Tuning an antibody Fv against a PilZ domain protein

The target is a PilZ domain-containing protein from Gammaproteobacteria: MALSMGGNSIINVSIPNKNILYASYMPFVTDGGLFVRTNKKHNLGDEVFLLIDLIDEEEKIPVTGKVVWISPVNQGSRVQGVGIQFSPADSAKAKEKVLKYLAGLLEGNTQPTFTM

The starting binder has a heavy chain (HC) and a light chain (LC): VH: EVQLQQSGPELVQPGASVKISCKTSGYTFTDLPVHWVKQSHGKSLEWIGGIWLVPDKISYKQSFKDKATLTVDKSSSTAYMELNSLTSEDSAVYYCATGILQYWGQGTLVTVSA VL: DILLTQSPAILSVSPGERVSFSCRASQSIEIFLHWFQQRINGSPRLLIEYAKKSESGIPSRFSGSGSGTDFTLTINSVESEDIADYYCQQSFTFLLTFGSGTKLEIK

Here is the predicted structure of the unmutated complex.
């Protein structure tokens, strides 16, 4: 079964620097998660497919997840903030990439410093 | 260079309100959350709340939800905290800070007269 | 809320001594623990981010270690300018918390 062709919502996420990554990453969510804005309506429990353009990674990172948090819509905002829990299958891969950029892990890569 | 410049000290009566400003410069305002921290004289640091512009969210410590209101003005790159119904227990230095608290304002002394 | 317990409340040491500050979290916060210095009449200053990453411009005598629930800030050889209060702070959740602080005194 090709999951990319299913009824899952696709969310393209652009995280251009580690400050945005810090603001988006939810380490307190089981398996980890990302808090993202989306122009599609979502409900708790919805399965989604994240396609993450992360800082200077050459390839976008595909991560399956589900909606576990929905922020209230605030003044003037047309878009929802949603928290996406990583699937257990993708958790280790996603967390490794996140920590590479947040904590400055030096295992054979070059990454921006956290502060400017 | 990143700078956070807070409004000057306030001497106010009990029951009044005060609005503290935190003008930022040297970075793209929407890139970093703004946090507010209380420090009473001789006491530890106490987080009040924070406002993230990306993703758009606001979070408060429970004890401050009815005391503090956090807002921003994107056009002037300025964050605000309003404290209402002031009592002597609100007398403190209030800081704004950004990001993981790597950049701090100079602090604003609020004194609530007896 | 995640409780950060700092111990001891006061450290009194001689110049040149090695000193360690303890911070314990009420639950695992992985590496999302940061250390701050606050000198008298000053704003807090970030020393160590993410348990062990030193901020730019911080003297090399400062180092951080730990993960999960137990964290340590170490000054290898204390100098008189290190007289300050030291706080740990967690960013594991969006409800940030600080420890109660440890005061460093030089005898």

The site combines a helical stretch from target Lys18 to Ser24, the loop through Phe28, strand residues Phe35 and Trp69, and a helix bearing Leu99 and Leu102. The HC sits mainly over the first helix and Phe35, and the LC over the loop, Trp69 and the other helix. Numbering is sequential along each chain, and residues without an HC or LC label belong to the target.

All structures and outcomes here are model predictions, untested by experiment. Each step is compared with the baseline, the best design so far.

1. LC Phe32 rests against Tyr25, Pro27, Leu99 and Leu102, and LC Phe92 against Pro27 and Phe28. Is LC F32L/F92Y likely to strengthen binding? No, it probably weakens it greatly, and no reliable pose emerges. Leucine offers less surface and tyrosine adds a polar hydroxyl, so either could disturb this hydrophobic patch.

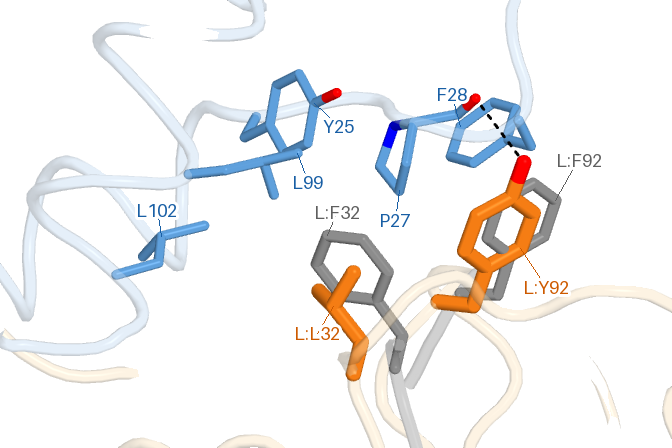
LC F32L/F92Y near target Tyr25, Pro27, Phe28, Leu99 and Leu102, with old side chains gray, new ones orange and target residues blue. These views use one predicted model apiece and draw its polar contacts as dashes; the discussion ignores those that don't recur across predictions.

2. HC Tyr103 has no lasting target contact, while LC Thr93 leans on Phe28. If we introduce HC Y103F with LC T93A, should we expect improvement? No, expect no meaningful change. HC Phe103 stays clear of the target and LC Ala93 only grazes Phe28. The pose shifts, bringing LC Ile31 onto Leu99 but separating HC Pro55 from Ala23 and HC Lys57 from Phe35. Gains and losses may cancel.

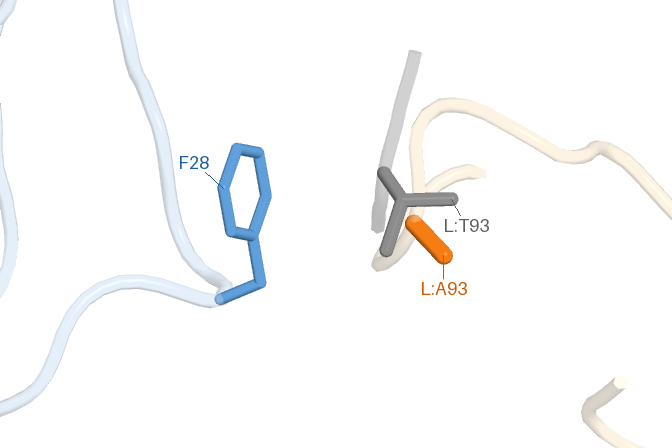
LC T93A beside target Phe28.

3. LC Glu30 brushes Pro27 and Lys95, and LC Glu55 makes no consistent contact. True or false: LC E30I/E55L is predicted to make a weaker binder? True, much weaker, with no dependable placement. Removing the negative charge near Lys95 is a plausible cause, though the other mutation may contribute.

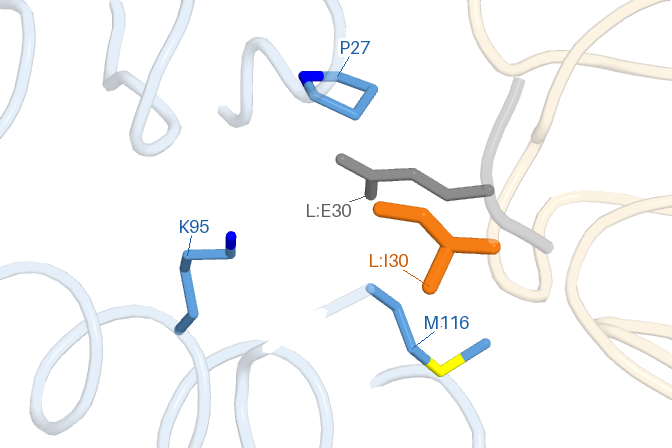
LC E30I with target Pro27, Lys95 and Met116.

4. HC Lys57 lies against Phe35, and HC Gly99 just reaches Tyr22. What should we expect of HC K57R/G99R relative to the baseline? Binding is likely to be severely impaired, and the model cannot settle on a pose. The first mutation preserves charge, while the second adds a long side chain where there was none. Crowding near Tyr22 is therefore a reasonable but unproven suspect.

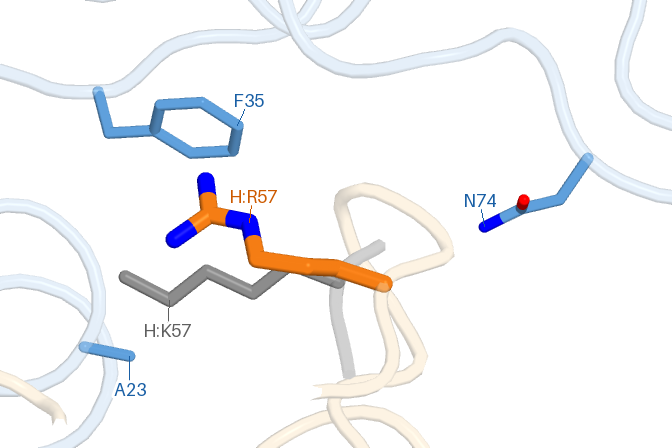
HC K57R, overlaid on the baseline pose, with target Ala23, Phe35 and Asn74.

5. LC Tyr50 covers Leu102 and Ala103. Does LC Y50R improve predicted binding? No, it makes it far worse, leaving the docking uncertain. An aromatic ring suits these nonpolar helix residues. Arginine probably covers them poorly, and it adds positive charge to a loop where LC Lys53 already sits close to Lys18.

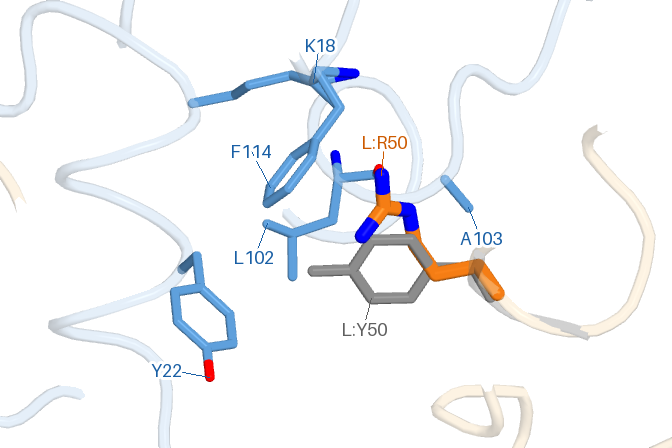
LC Y50R, overlaid on the baseline pose, with target Lys18, Tyr22, Leu102 and Ala103.

6. HC Tyr103 does not engage the target steadily. Is HC Y103R likely to strengthen binding? No, it is probably neutral. The arginine finds no steady partner either, which may explain the tolerance. As the pose adjusts, HC Asp31 meets Ile20 and LC Ile31 meets Leu99, while HC Pro55 leaves Ala23.

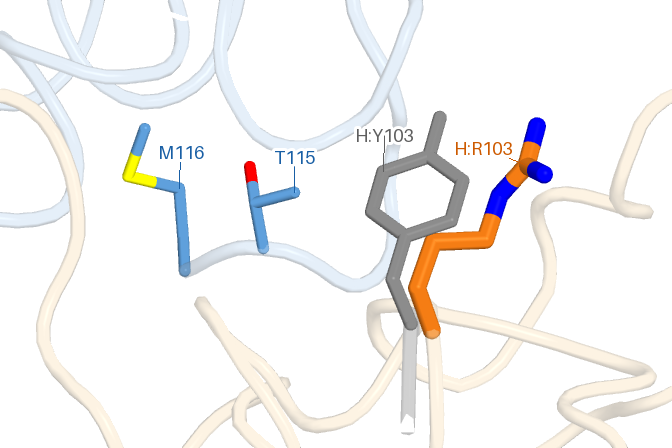
HC Y103R with target Thr115 and Met116.

7. HC Asp31 skims Asn17, Asn19 and Ile20, while HC Tyr103 has no regular partner. Should we expect HC D31L/Y103F to improve the binder? No, expect a decline, with no trustworthy pose. Y103F was part of a neutral pair in step 2, so suspicion falls on D31L, which puts a nonpolar side chain beside the polar asparagines.

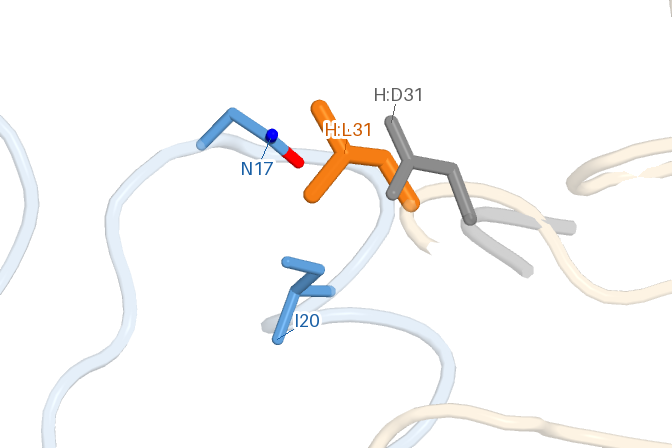
HC D31L beside target Asn17 and Ile20.

8. HC Asp56 lightly touches Phe35, Arg37 and Ser77. True or false: HC D56E is predicted to weaken binding? False, it hardly changes. The longer side chain touches Asn74 and hydrogen-bonds to it. In the shifted pose, HC Asp31 meets Ile20, HC Val54 meets Arg37, and the HC Gly99 backbone bonds to Tyr22. However, HC Pro55 loses Ala23 and LC Phe32 loses Leu102, apparently an even trade.

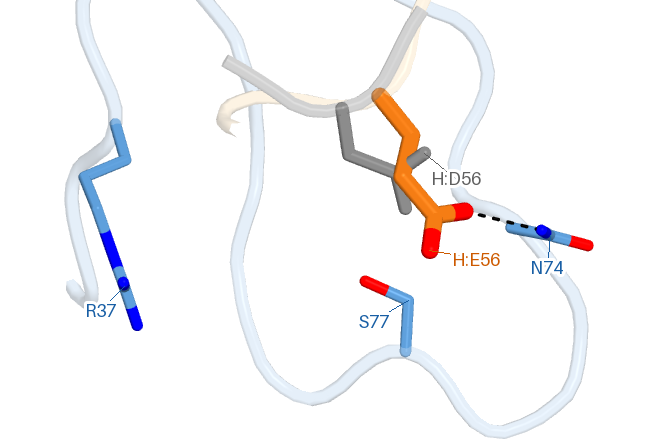
HC D56E with target Arg37, Asn74 and Ser77.

9. HC Ile100 presses on Tyr22, and LC Phe92 on Pro27 and Phe28. How should HC I100F with LC F92L compare with the baseline? Binding is likely to be far poorer, and no convincing complex forms. One hydrophobic side chain grows and the other shrinks, suggesting that shape matters in at least one of these places.

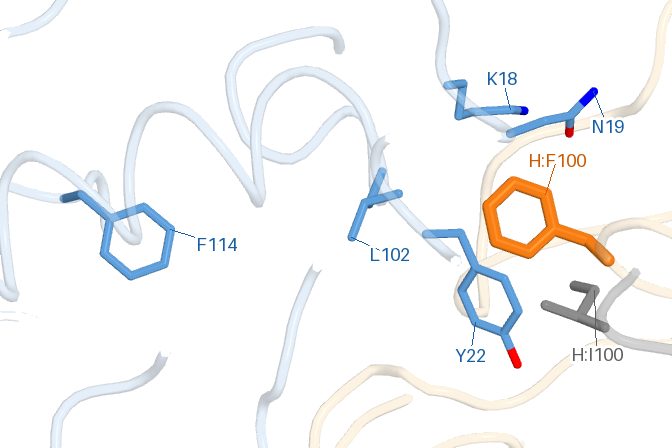
HC I100F with target Lys18, Asn19, Tyr22, Leu102 and Phe114.

10. HC Asp56 has only glancing contact with Phe35, Arg37 and Ser77, while LC Phe94 sits against Phe28 and Trp69. Does HC D56G with LC F94P improve predicted binding? Yes, and both mutations enter the baseline. HC Gly56 has no steady contact, and LC Pro94 keeps Phe28 but not Trp69. The pose moves, parting HC Pro55 from Ala23 and LC Thr93 from Phe28. These losses do not explain the gain, which may come from altered loop shapes.

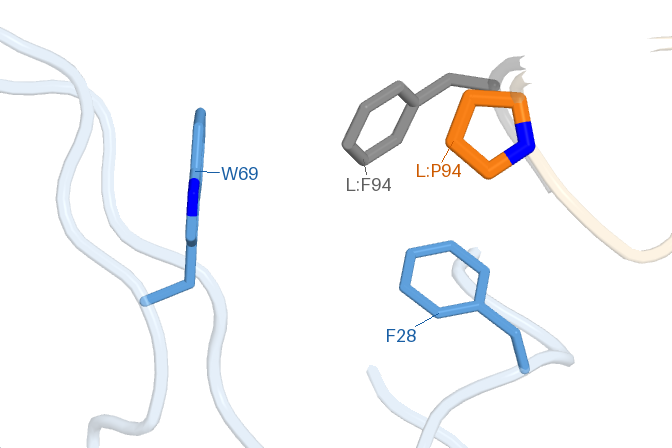
LC F94P with target Phe28 and Trp69.

11. In the new baseline, HC Asp31 rests on Ile20. Is HC D31L alone likely to strengthen binding? No, it probably weakens it sharply, and the pose becomes unreliable. Leucine might seem a natural partner for isoleucine, but this result and step 7 suggest that the polar edge around Asn17 prefers aspartate.

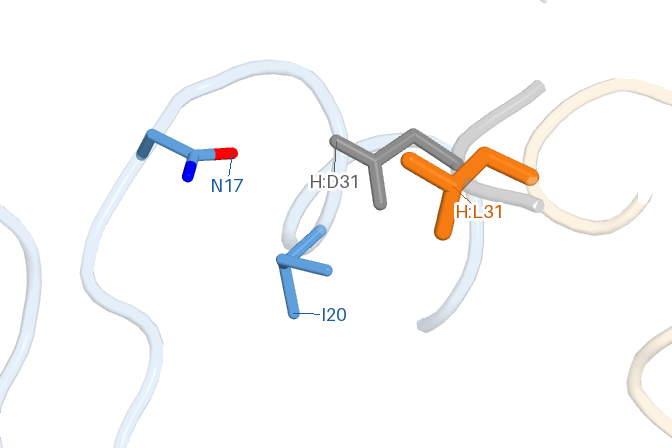
HC D31L on its own, with target Asn17 and Ile20.

12. HC Gly99 grazes Tyr22, and HC Gln102 grazes Asn19. If we introduce HC G99F/Q102Y, should we expect improvement? No, expect a steep decline, without a well-defined pose. The added rings may not fit against this helix. As in step 4, HC Gly99 is replaced by something large, though neither step isolates that mutation.

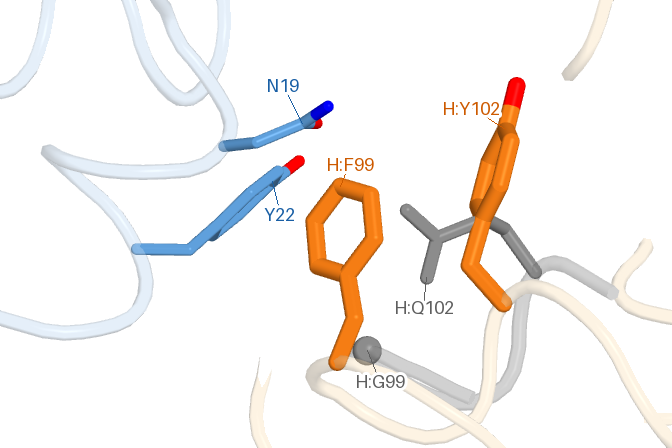
HC G99F/Q102Y with target Asn19 and Tyr22.

13. LC Ile31 now contacts Leu99, and LC Phe32 contacts Tyr25 and Pro27. True or false: LC I31W/F32V is predicted to make a weaker binder? True, far weaker, and its placement is unclear. Tryptophan may crowd Leu99, or valine may be too short to cover Tyr25 and Pro27.

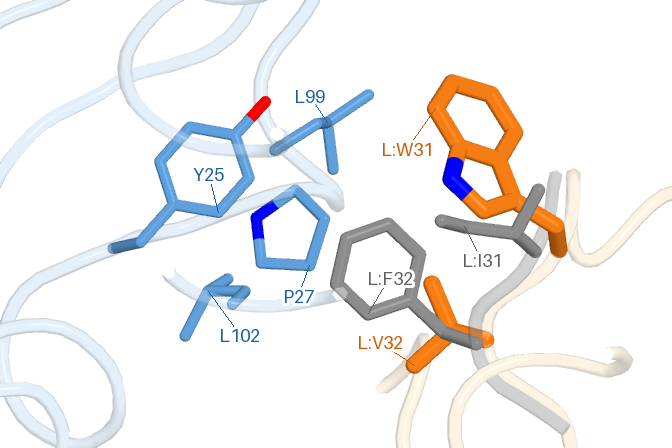
LC I31W/F32V, overlaid on the baseline pose, with target Tyr25, Pro27, Leu99 and Leu102.

14. HC Trp52, which began against Ala23, no longer holds a steady contact, and HC Gln102 only brushes Asn19. What outcome should we expect from HC W52N/Q102E? Binding is likely to be greatly improved, and the pair joins the baseline. HC Asn52 touches Ala23 and hydrogen-bonds to its backbone, while HC Glu102 has no stable partner. HC Val54 gains Ala23, HC Pro55 gains Trp69, and the HC Gly56 backbone bonds to Gln75. A small polar residue may let this loop settle closer, but the two mutations are never separated.

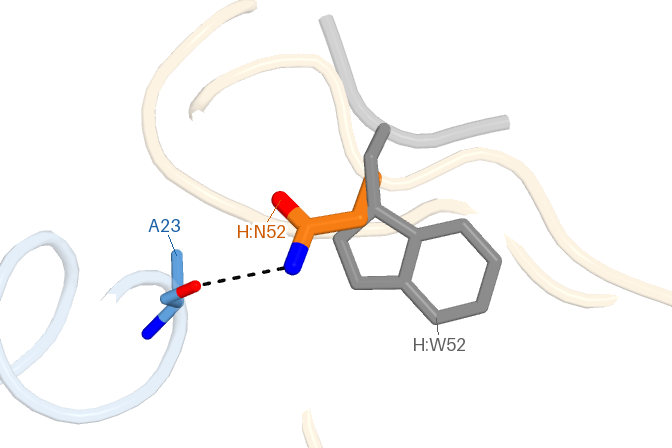
HC W52N beside target Ala23.

15. HC Gly56 bonds through its backbone to Gln75, and LC Phe92 lies against Pro27 and Phe28. Does HC G56D with LC F92V improve predicted binding? No, it makes it much worse, and no credible pose remains. The restored aspartate may no longer fit its loop, or valine may leave Pro27 and Phe28 poorly covered.

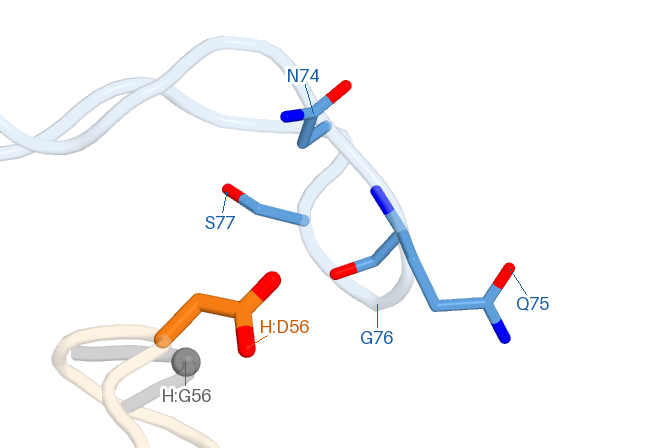
HC G56D with target Asn74, Gln75, Gly76 and Ser77.

16. HC Gly56 still has its backbone bond to Gln75. Is HC G56E alone likely to strengthen binding? No, it probably weakens it greatly. The glutamate finds no lasting contact and the pose shifts. HC Asp31 loses Ile20, HC Val54 loses Ala23, and the HC Asn52 hydrogen bond breaks. Glutamate was as acceptable as aspartate in step 8, so the preference for glycine may depend on how the remodelled loop sits.

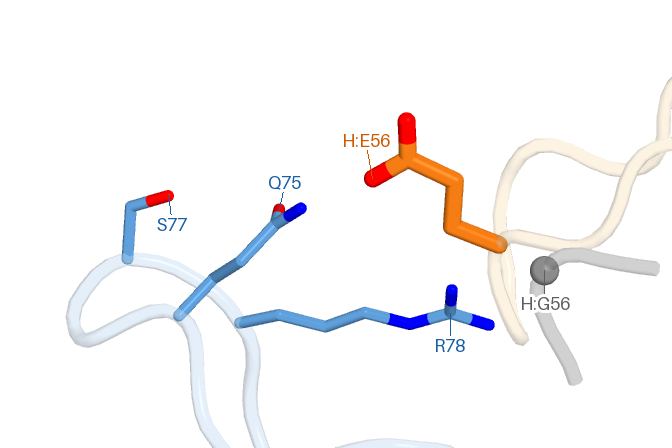
HC G56E with target Gln75, Ser77 and Arg78.

17. LC Phe32 meets Tyr25, Pro27 and Leu99, and LC Phe92 meets Pro27 and Phe28. Should we expect LC F32Y/F92I to improve the binder? No, expect a large decline, with the binding mode unresolved. An added hydroxyl or a lost ring could each spoil the fit around Pro27. Every replacement of either phenylalanine has fared badly, though always alongside another mutation.

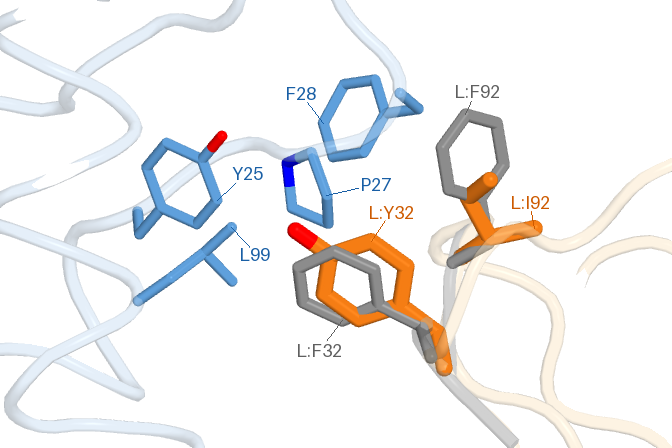
LC F32Y/F92I with target Tyr25, Pro27, Phe28 and Leu99.

18. HC Pro55 sits against Phe35 and Trp69. True or false: HC P55M is predicted to weaken binding? False, it is predicted to strengthen it, and the mutation is kept. Methionine touches the same aromatic residues, while the HC Gly56 bond to Gln75 disappears. A longer, flexible nonpolar side chain plausibly fits these rings well enough to outweigh that loss.

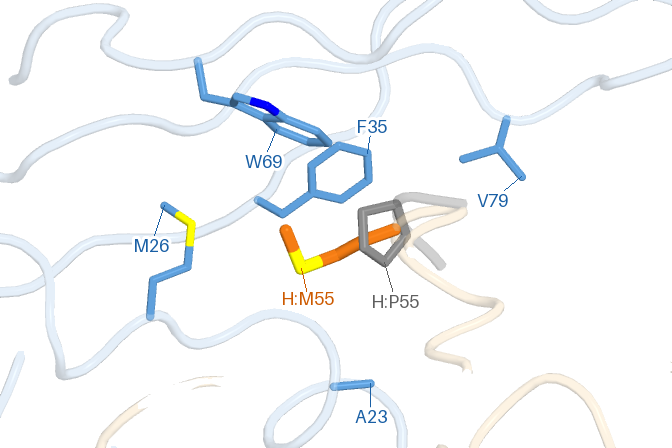
HC P55M with target Ala23, Met26, Phe35, Trp69 and Val79.

The best design carries HC W52N/P55M/D56G/Q102E and LC F94P, and its confidently modelled interface is predicted to bind far better than the starting one: VH: EVQLQQSGPELVQPGASVKISCKTSGYTFTDLPVHWVKQSHGKSLEWIGGINLVMGKISYKQSFKDKATLTVDKSSSTAYMELNSLTSEDSAVYYCATGILEYWGQGTLVTVSA VL: DILLTQSPAILSVSPGERVSFSCRASQSIEIFLHWFQQRINGSPRLLIEYAKKSESGIPSRFSGSGSGTDFTLTINSVESEDIADYYCQQSFTPLLTFGSGTKLEIK

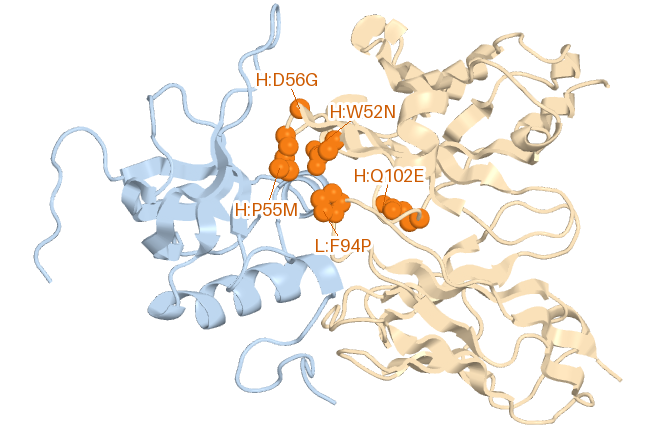
The whole final complex, with the target pale blue, the binder pale orange and side chains that differ from the start as orange spheres.

The predictions favor a binder that covers the target's hydrophobic patches with closely fitting side chains. On the LC, that means Phe32 and Phe92 around Tyr25, Pro27 and Phe28, Pro94 against Phe28, Ile31 against Leu99, and Tyr50 over Leu102 and Ala103. On the HC, it means Pro33 and Ile100 at Tyr22, Leu32 at Asn19, Val54 at Ala23, and flexible Met55 against Phe35 and Trp69.

Around these patches, the models favor well-placed polar partners. HC Asp31 hydrogen-bonds to Asn17, HC Asn52 to the Ala23 backbone, and the HC Gly99 backbone to Tyr22. LC Glu30 and LC Glu49 form salt bridges with Lys95 and Lys18, respectively, although LC Lys53 remains a like charge near Lys18.

The clearest predicted liabilities are leucine at HC 31, arginine at LC 50 and, in the remodelled loop, glutamate at HC 56. Paired mutations also argue, less directly, against adding bulk at HC 99 or replacing the phenylalanines at LC 32 and 92. HC 103 appears tolerant, so effort is better spent on fit at the hydrophobic patches and on keeping their polar edges matched.